The binder covers two kinds of surface on its target, a DNA-binding MarR family transcriptional regulator from Paeniglutamicibacter: an extended strand at the N-terminus, and a group of helices where nonpolar side chains lie among charged ones. Every structure and binding effect described here is computed, and none has been measured.

Target sequence: MEISRVAQQADPATGGVDAMSELRNAVVESRRLVQQVLPVLRASELSLEEWLILDVLAVSEGLSMNEIGTATRASNATLSRHVDALVGRSLAYREVAFDDRRKLVVFLSPRGRALFDSITHNLLTLADSTA

Starting binder: SRDRRRAVARFIRRLLRRFDDDNLRRLAKSGLFGFQAYLFLKTGRSFVLSLVRDGRRHTYRFSRDGSRYRITYTVTDAQ

In silico complex, binder last:
């Protein structure tokens, strides 16, 4: 396994060959992934945005609303609505941060973890069948 | 489906053993990573995933270079 690491603060020069082709490929690949994922999410009555929130919560030990927005690149307005929906289904829950009573931290609930794991299993099953 | 999960698990184990990288270890818990890693092993099509931590975006690009795998790591300020 050959590995290289590059630390990148900002693109210093965009003399990049075929930058527009790479952008198009990234957009097309993103659309393809969404098309493959949506049927599994529909079966669980989850939107793509809700699933992405569950995914970032799954790799973290609680996140503030701002941190979730940064991780998912969601706007604050839509994020609040989606977190409310997850909380209303008991898939996530909020706690006041220990060190800041005005700060809310969102956690994946045990029920949310179970659903998330089920979705992951179904995605892997679907990927196997579409080869 | 058991063989499929084993292939992804072997890939992840080799990856984590080769790189002592806590952010990559966290990403291994992601369903999106598992799904994309499987498609990568099956088709060779490259993919990118990232993790935001401490105001930084840690990005891993997985690609195939002939008969070898290539993993590129970059760090940028999170937005």
């Amino acid at each position: 396994m050959e590995i290289s690491r590059v630390a990148q603060q900002a693109d210093p020069a965009t003399g990049g060959v075929d930058a527009m082709s790479e952008l198009r490929n990234a957009v097309v690949e993103s659309r393809r992934l969404v098309q493959q994922v949506l049927p599994v999410l529909r079966a669980s009555e989850l939107s793509l945005e809700e699933w992405l929130i569950l995914d970032v919560l799954a790799v973290s030990e609680g996140l503030s609303m701002n941190e979730i927005g940064t991780a998912t690149r969601a706007s604050n307005a839509t994020l609040s609505r989606h977190v409310d929906a997850l909380v209303g289904r008991s898939l996530a829950y909020r706690e006041v941060a220990f060190d800041d009573r005005r700060k809310l931290v969102v956690f994946l609930s045990p029920r949310g973890r179970a659903l998330f794991d089920s979705i992951t299993h179904n995605l892997l099953t679907l990927a196997d069948s579409t080869a | 489906s058991r063989d499929r999960r084993r292939a992804v698990a072997r890939f992840i184990r080799r990856l984590l053993r080769r790189f002592d990288d806590d952010n990559l270890r966290r990403l291994a818990k992601s369903g999106l990573f598992g799904f994309q890693a499987y498609l990568f092993l099956k088709t060779g099509r490259s993919f990118v995933l990232s993790l935001v931590r401490d105001g930084r975006r840690h990005t891993y690009r997985f690609s195939r270079d002939g008969s070898r795998y290539r993993i590129t790591y970059t760090v940028t300020d999170a937005q």

Each design is made from the incumbent, the best binder so far, and compared with it. Its replacements are carried forward only if it comes out ahead.

True or false: a design with K42R and Y69R is expected to outperform the starting binder.

Prediction: False, it underperforms. In the binder's third helix, K42 hydrogen-bonds to the backbone of target A127 and rests against A131. In its third strand, Y69 packs on target M1 and pairs backbones with E2. The variant cannot be placed reliably on the target, and either arginine could be responsible.

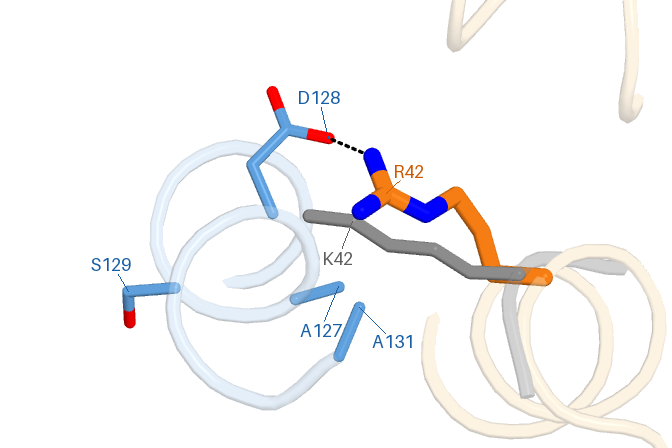
K42R near target A127, D128, S129 and A131, with the old side chain gray, the new one orange and target residues blue. Here and below, any dashes link polar atoms that lie close in one sampled model; the text follows the consensus of the predictions, so the two can differ.

Would F19Y, L32Q and I71L together tighten or loosen the modelled grip?

Prediction: Loosen it. The binder's loop residue F19 and strand residue I71 both lie against target I3, while L32, in the third helix, lies against target W51. The variant has no dependable pose. Making nonpolar contacts more polar may hurt, but the three effects cannot be separated.

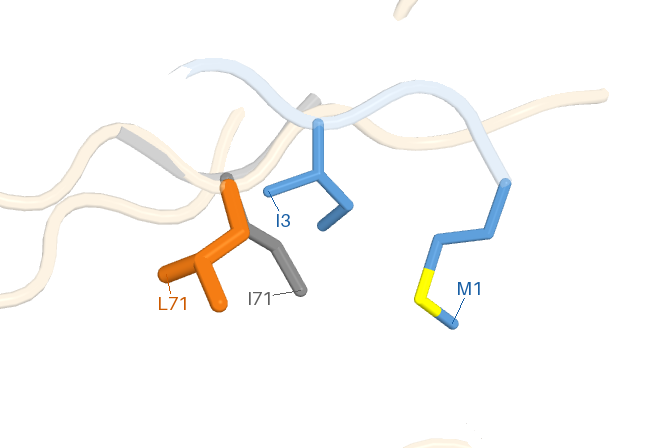
I71L beside target M1 and I3, with the variant overlaid on the earlier pose.

Is the Y38A version expected to be a better binder than the incumbent?

Prediction: Yes, far better, and it becomes the incumbent. Y38, in the binder's third helix, packs against target L124, A127 and D128 and hydrogen-bonds to D128. Alanine only grazes L124 and A127, but binder F35 now reaches target L126. Removing the bulky ring probably lets the helix settle more snugly, which would outweigh the lost hydrogen bond.

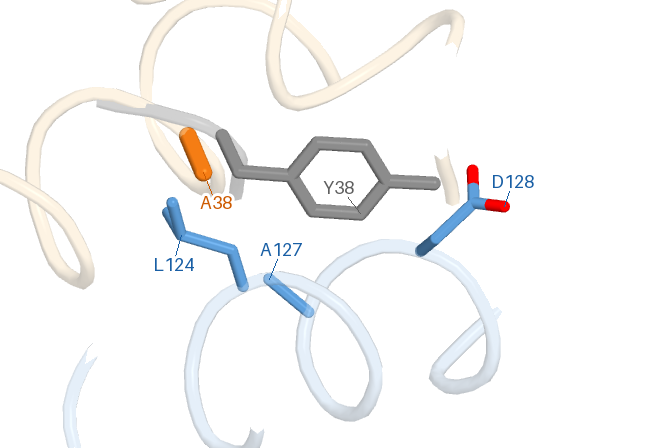
Y38A beside target L124, A127 and D128.

Is predicted binding impaired by R5E, F19Y and S30N?

Prediction: Yes, severely. In the incumbent, R5 of the binder's first helix hydrogen-bonds to target H121 and lies against L124. Binder F19 covers target I3, S4 and R5, and loop residue S30 hydrogen-bonds to target D55. With these separate sites altered at once, no trustworthy pose emerges and no single replacement can be blamed.

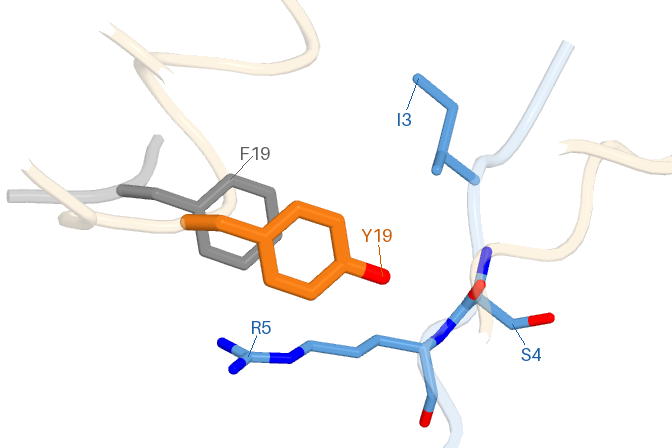
F19Y beside target I3, S4 and R5.

True or false: the R26E, R57K design would beat the incumbent in computed binding.

Prediction: False, it falls far short. R26, in the binder's second helix, brushes target V59, S60 and E61. R57, in its second strand, hydrogen-bonds to the backbone of target T70. The variant's placement is uncertain. Glutamate might be repelled by E61, or the shorter lysine might miss T70.

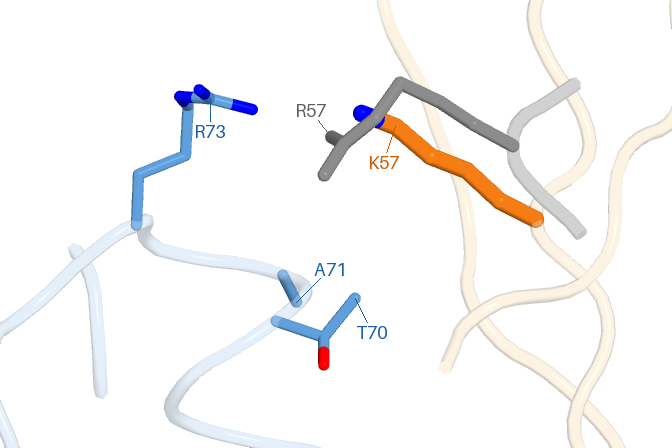
R57K beside target T70, A71 and R73.

Would R26M tighten or loosen the predicted hold?

Prediction: Loosen it. Methionine keeps only a light touch on target V59, although binder R57 gains packing against target R73. Both replacements tried at 26 remove a positive charge near target E61, so a lost attraction is plausible, though these faint contacts cannot establish it.

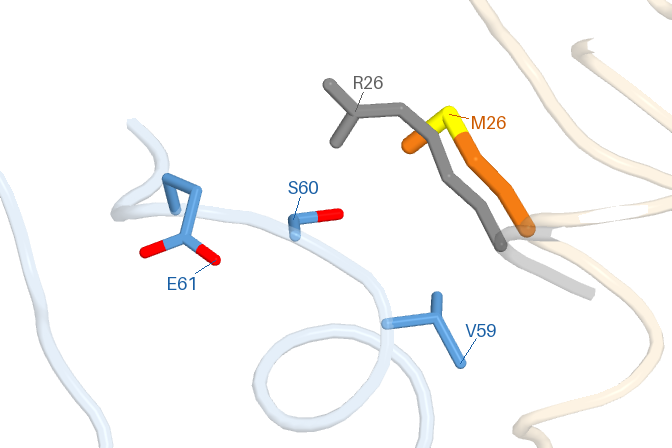
R26M near target V59, S60 and E61.

Do F11L and K29N make a better binder in the model?

Prediction: No, a far poorer one. In the binder's first helix, leucine at 11 packs on target M1 as phenylalanine does. In the second, asparagine at 29 skims target A58, V59 and F116 as lysine does. The contacts leave this loss unexplained.

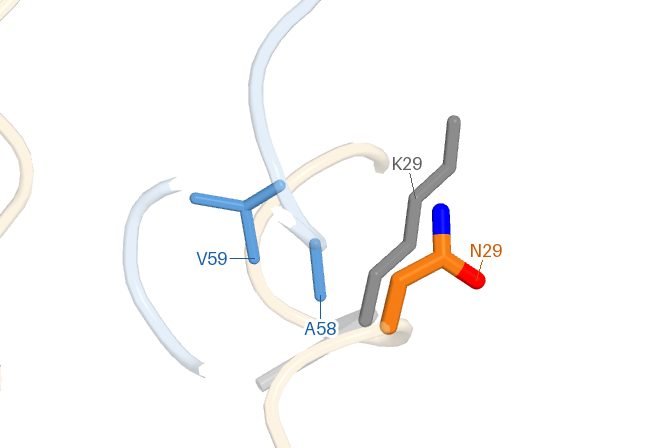
K29N near target A58 and V59.

Is computed binding impaired by F11M, R57W and R68N?

Prediction: Yes, greatly. Binder M11 has no lasting contact where F11 meets target M1. W57 spreads over target T70, A71 and R73 but gives up arginine's hydrogen bond. In the third strand, N68 loses the salt bridge from R68 to target E2. The new packing apparently cannot offset the losses, whose individual costs are unknown.

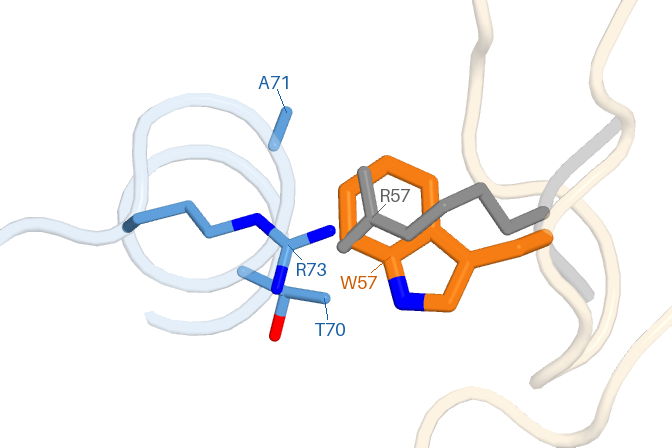
R57W beside target T70, A71 and R73.

True or false: the F35E design is predicted to outperform the incumbent.

Prediction: False, it does far worse. F35 projects from the binder's third helix among target Q36, V37, L123, L126 and A127. With glutamate there, the model finds no convincing pose. This mostly nonpolar pocket probably needs the ring to fill it and offers little to compensate a buried charge.

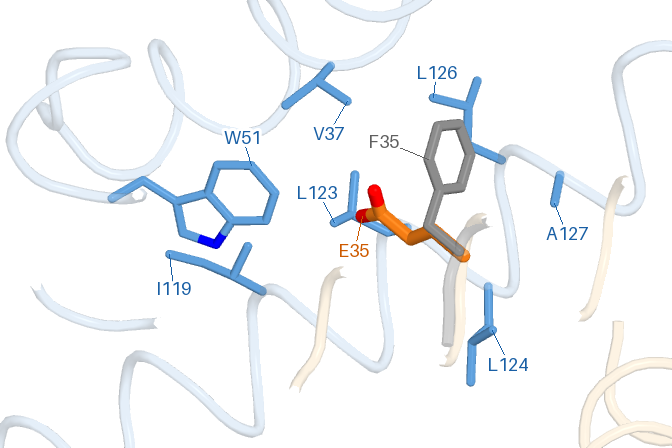
F35E among target V37, W51, L123, L126 and A127, with the variant overlaid on the earlier pose.

Would F47S tighten or loosen the expected grip?

Prediction: Loosen it. Neither side chain at this position in the binder's first strand keeps contact with the target, so the interface gives no explanation. Phenylalanine may help support the binder's own fold.

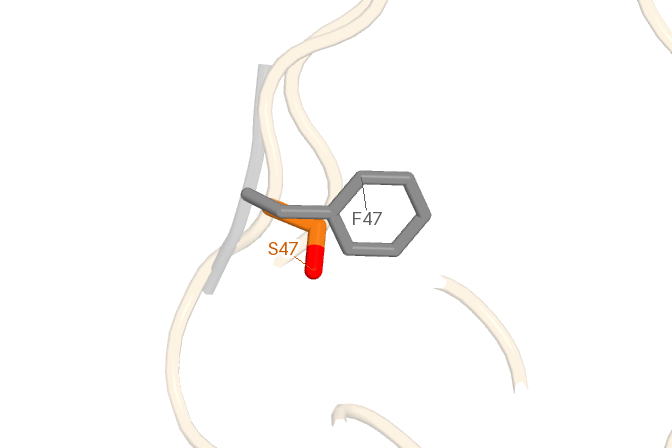
F47S, with no target residue close enough to be drawn.

Is the version with L32K and R70H predicted to be the better binder?

Prediction: No, it is much poorer. Binder L32 packs against target W51 while its backbone hydrogen-bonds to D55, whereas R70, in the third strand, only brushes target S4 and V6. The variant lacks a reliable pose. Losing leucine is the likelier cause, consistent with the design containing L32Q, but neither tests position 32 alone.

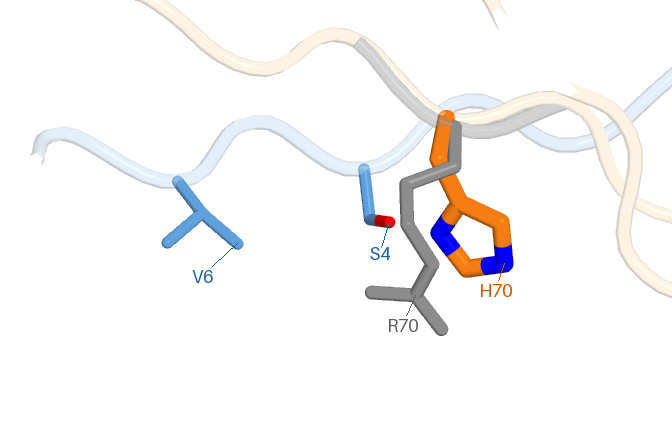
R70H near target S4 and V6, with the variant overlaid on the earlier pose.

Does L39N impair modelled binding?

Prediction: Yes, it does. L39, one helical turn from binder F35, packs on target A127. Asparagine makes only glancing contact with target L33, Q36, A127 and T130, and F35 loses its contact with L126. A nonpolar neighbor seems to help keep that ring seated.

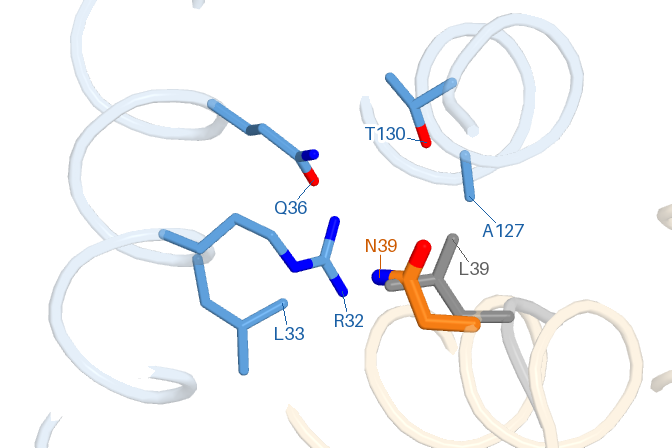
L39N among target R32, L33, Q36, A127 and T130.

True or false: F19Y with S30W is expected to improve on the incumbent.

Prediction: False, it is far worse. Tyrosine adds a hydroxyl to the binder ring lying over target I3, S4 and R5, and tryptophan replaces the small serine bonded to target D55. No pose is credible. Crowding near D55 is possible, but F19Y could also contribute.

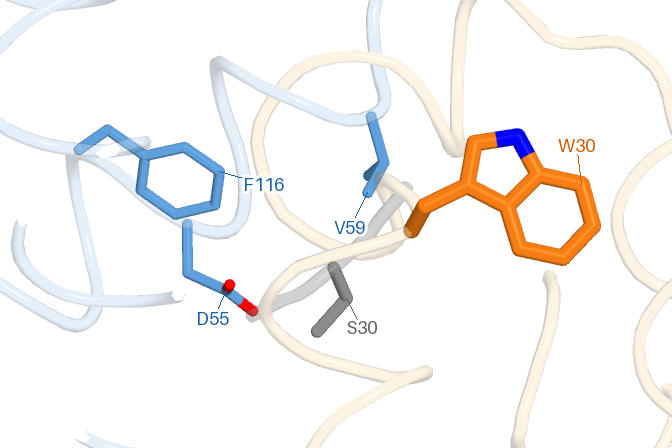
S30W near target D55, V59 and F116, with the variant overlaid on the earlier pose.

Would F19Q and S67D tighten or loosen the computed grip?

Prediction: Tighten it, and this design becomes the incumbent. Binder Q19 only grazes target I3, giving up phenylalanine's broader packing, and loop position 67 has no persistent target contact before or after. The contacts do not explain the gain or assign it to either replacement, but an aromatic ring at 19 appears dispensable.

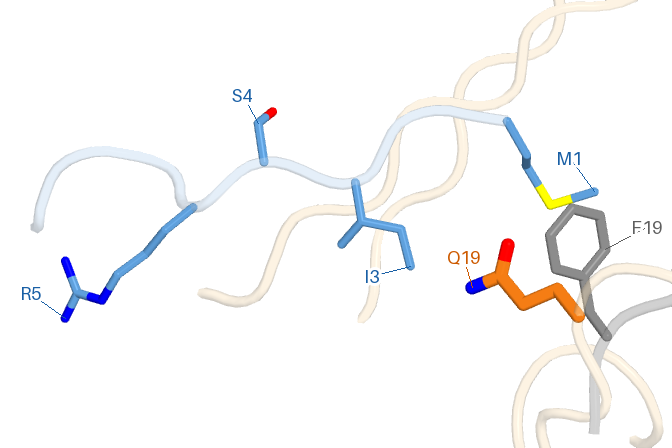
F19Q near target M1, I3, S4 and R5.

Does S30N by itself give a better binder in the model?

Prediction: No, a far poorer one, with no dependable pose. Asparagine can form hydrogen bonds, but it may be too large to reproduce binder S30's bond to target D55. A tight fit here would also agree with both earlier designs that enlarged this serine.

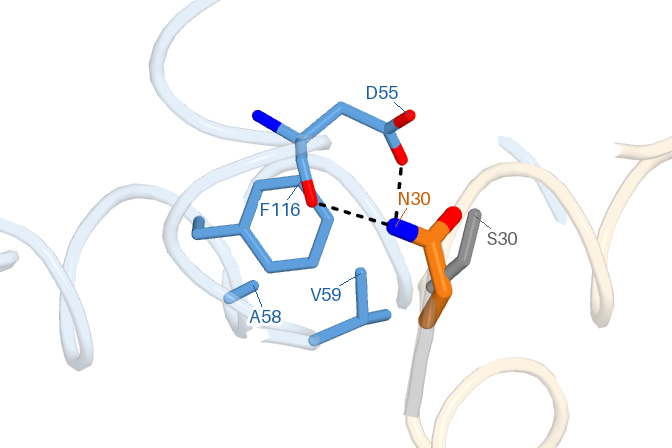
S30N near target D55, A58, V59 and F116.

Is predicted binding impaired by L15V, G34Q and Q79N?

Prediction: Not at all; it is enhanced, and this design becomes the incumbent. In the binder's first helix, V15 packs on target I3, where leucine has no steady contact. In the third helix, Q34 rests on target T120, where glycine merely skims L124. Terminal residue 79 has no lasting contact in either form. The added packing may explain the gain, though no replacement is isolated.

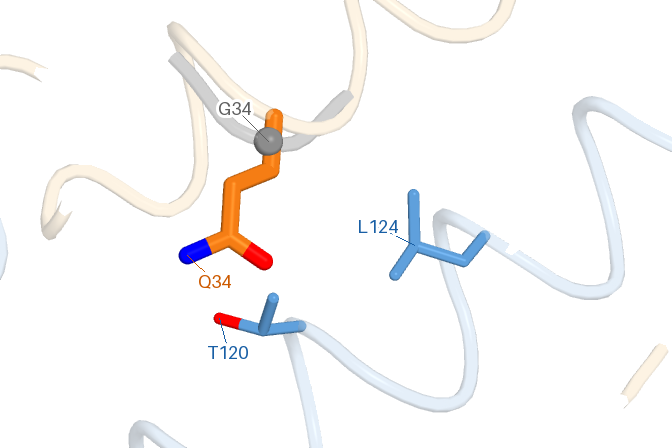
G34Q beside target T120 and L124.

True or false: the R14E, Q19N design would outperform the incumbent in modelled binding.

Prediction: False, the two roughly tie, and the incumbent stays. In the binder's first helix, E14 loses R14's packing and hydrogen bond with target M1. N19 touches target R5 more lightly than Q19 does, while binder D21 gains packing there. These shifts may cancel, or may simply matter little.

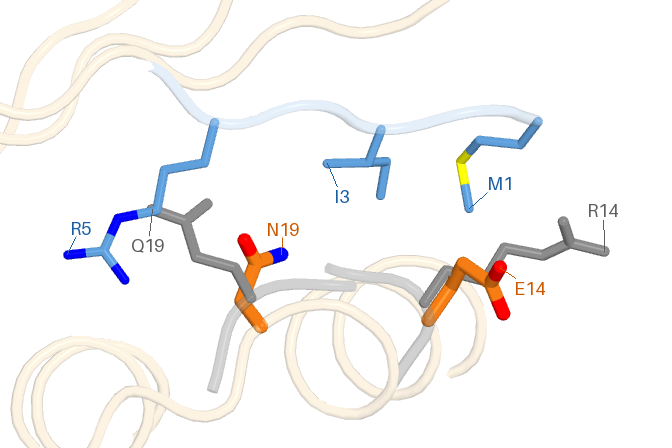
Q19N and R14E near target M1, I3 and R5.

Would R18E and H58Y tighten or loosen the predicted hold?

Prediction: Neither, likely, so they are not carried forward. Binder R18, in the first helix, packs on target I3, and glutamate loses that contact. Position 58, in the second strand, has no steady target contact either way. Binder Y69 moves from target M1 to I3, while R14 and R68 lose packing on target M1 and E2, respectively. This end of the interface seems able to rearrange at little cost.

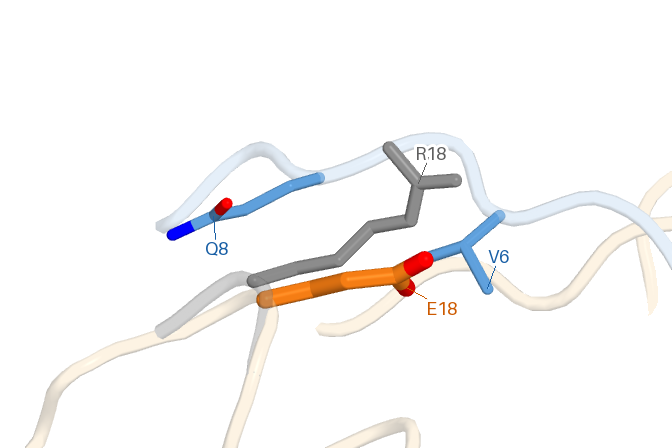
R18E with target V6 and Q8, the old binder overlaid on the new pose.

Is the L27R version expected to bind better than the incumbent?

Prediction: No, it binds less well. L27, in the binder's second helix, lightly touches target V59, and arginine loses that contact. Elsewhere, binder L39 gains packing on target T130, but K42 loses hydrogen bonds to the backbone of target A127 and T130, and V52 leaves target A71. Such distant changes suggest that the charged side chain shifts how the binder sits.

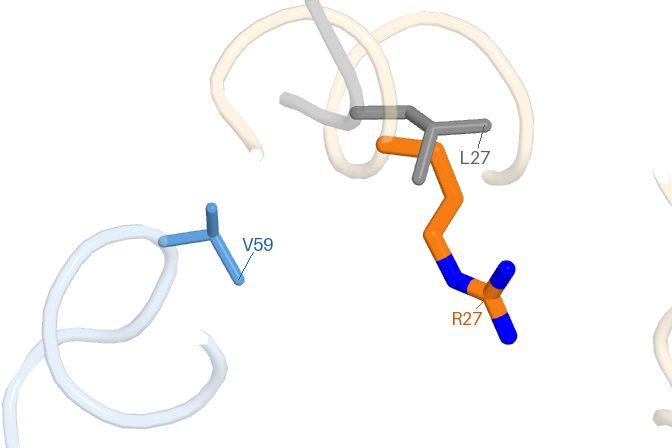
L27R near target V59.

The best design overall carries L15V, F19Q, G34Q, Y38A, S67D and Q79N. It has a confidently modelled interface and is predicted to bind far better than the starting binder.

Final binder: SRDRRRAVARFIRRVLRRQDDDNLRRLAKSGLFQFQAALFLKTGRSFVLSLVRDGRRHTYRFSRDGDRYRITYTVTDAN

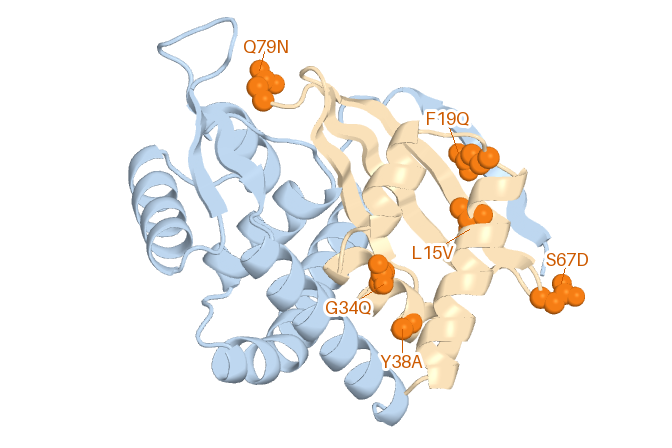
The whole final complex, with the target pale blue, the binder pale orange and side chains that differ from the start as orange spheres.

What does this target want from a binder? On its helices, the predictions favor a large nonpolar side chain at binder position 35, filling the pocket around target V37, L123, L126 and A127, with leucine nearby at 39 and a small residue at 38. They favor serine at 30 for target D55, which also bonds to the backbone of binder G31 and L32. With less certainty, they favor leucine at 32 against target W51 and glutamine at 34 against T120.

Along the target's N-terminal strand, the favored design pairs backbones through binder Y69, I71 and Y73, places V15 against target I3 and keeps the salt bridge from R68 to target E2. Binder positions 14, 18 and 19 appear more tolerant, although they are changed only in combinations.

The predictions argue against a negative charge at binder position 35, a bulky ring at 38, a short polar side chain at 39 and a larger residue at 30. They also favor retaining R26, L27 and F47, whose replacement lowers computed binding even though they have little or no contact with the target.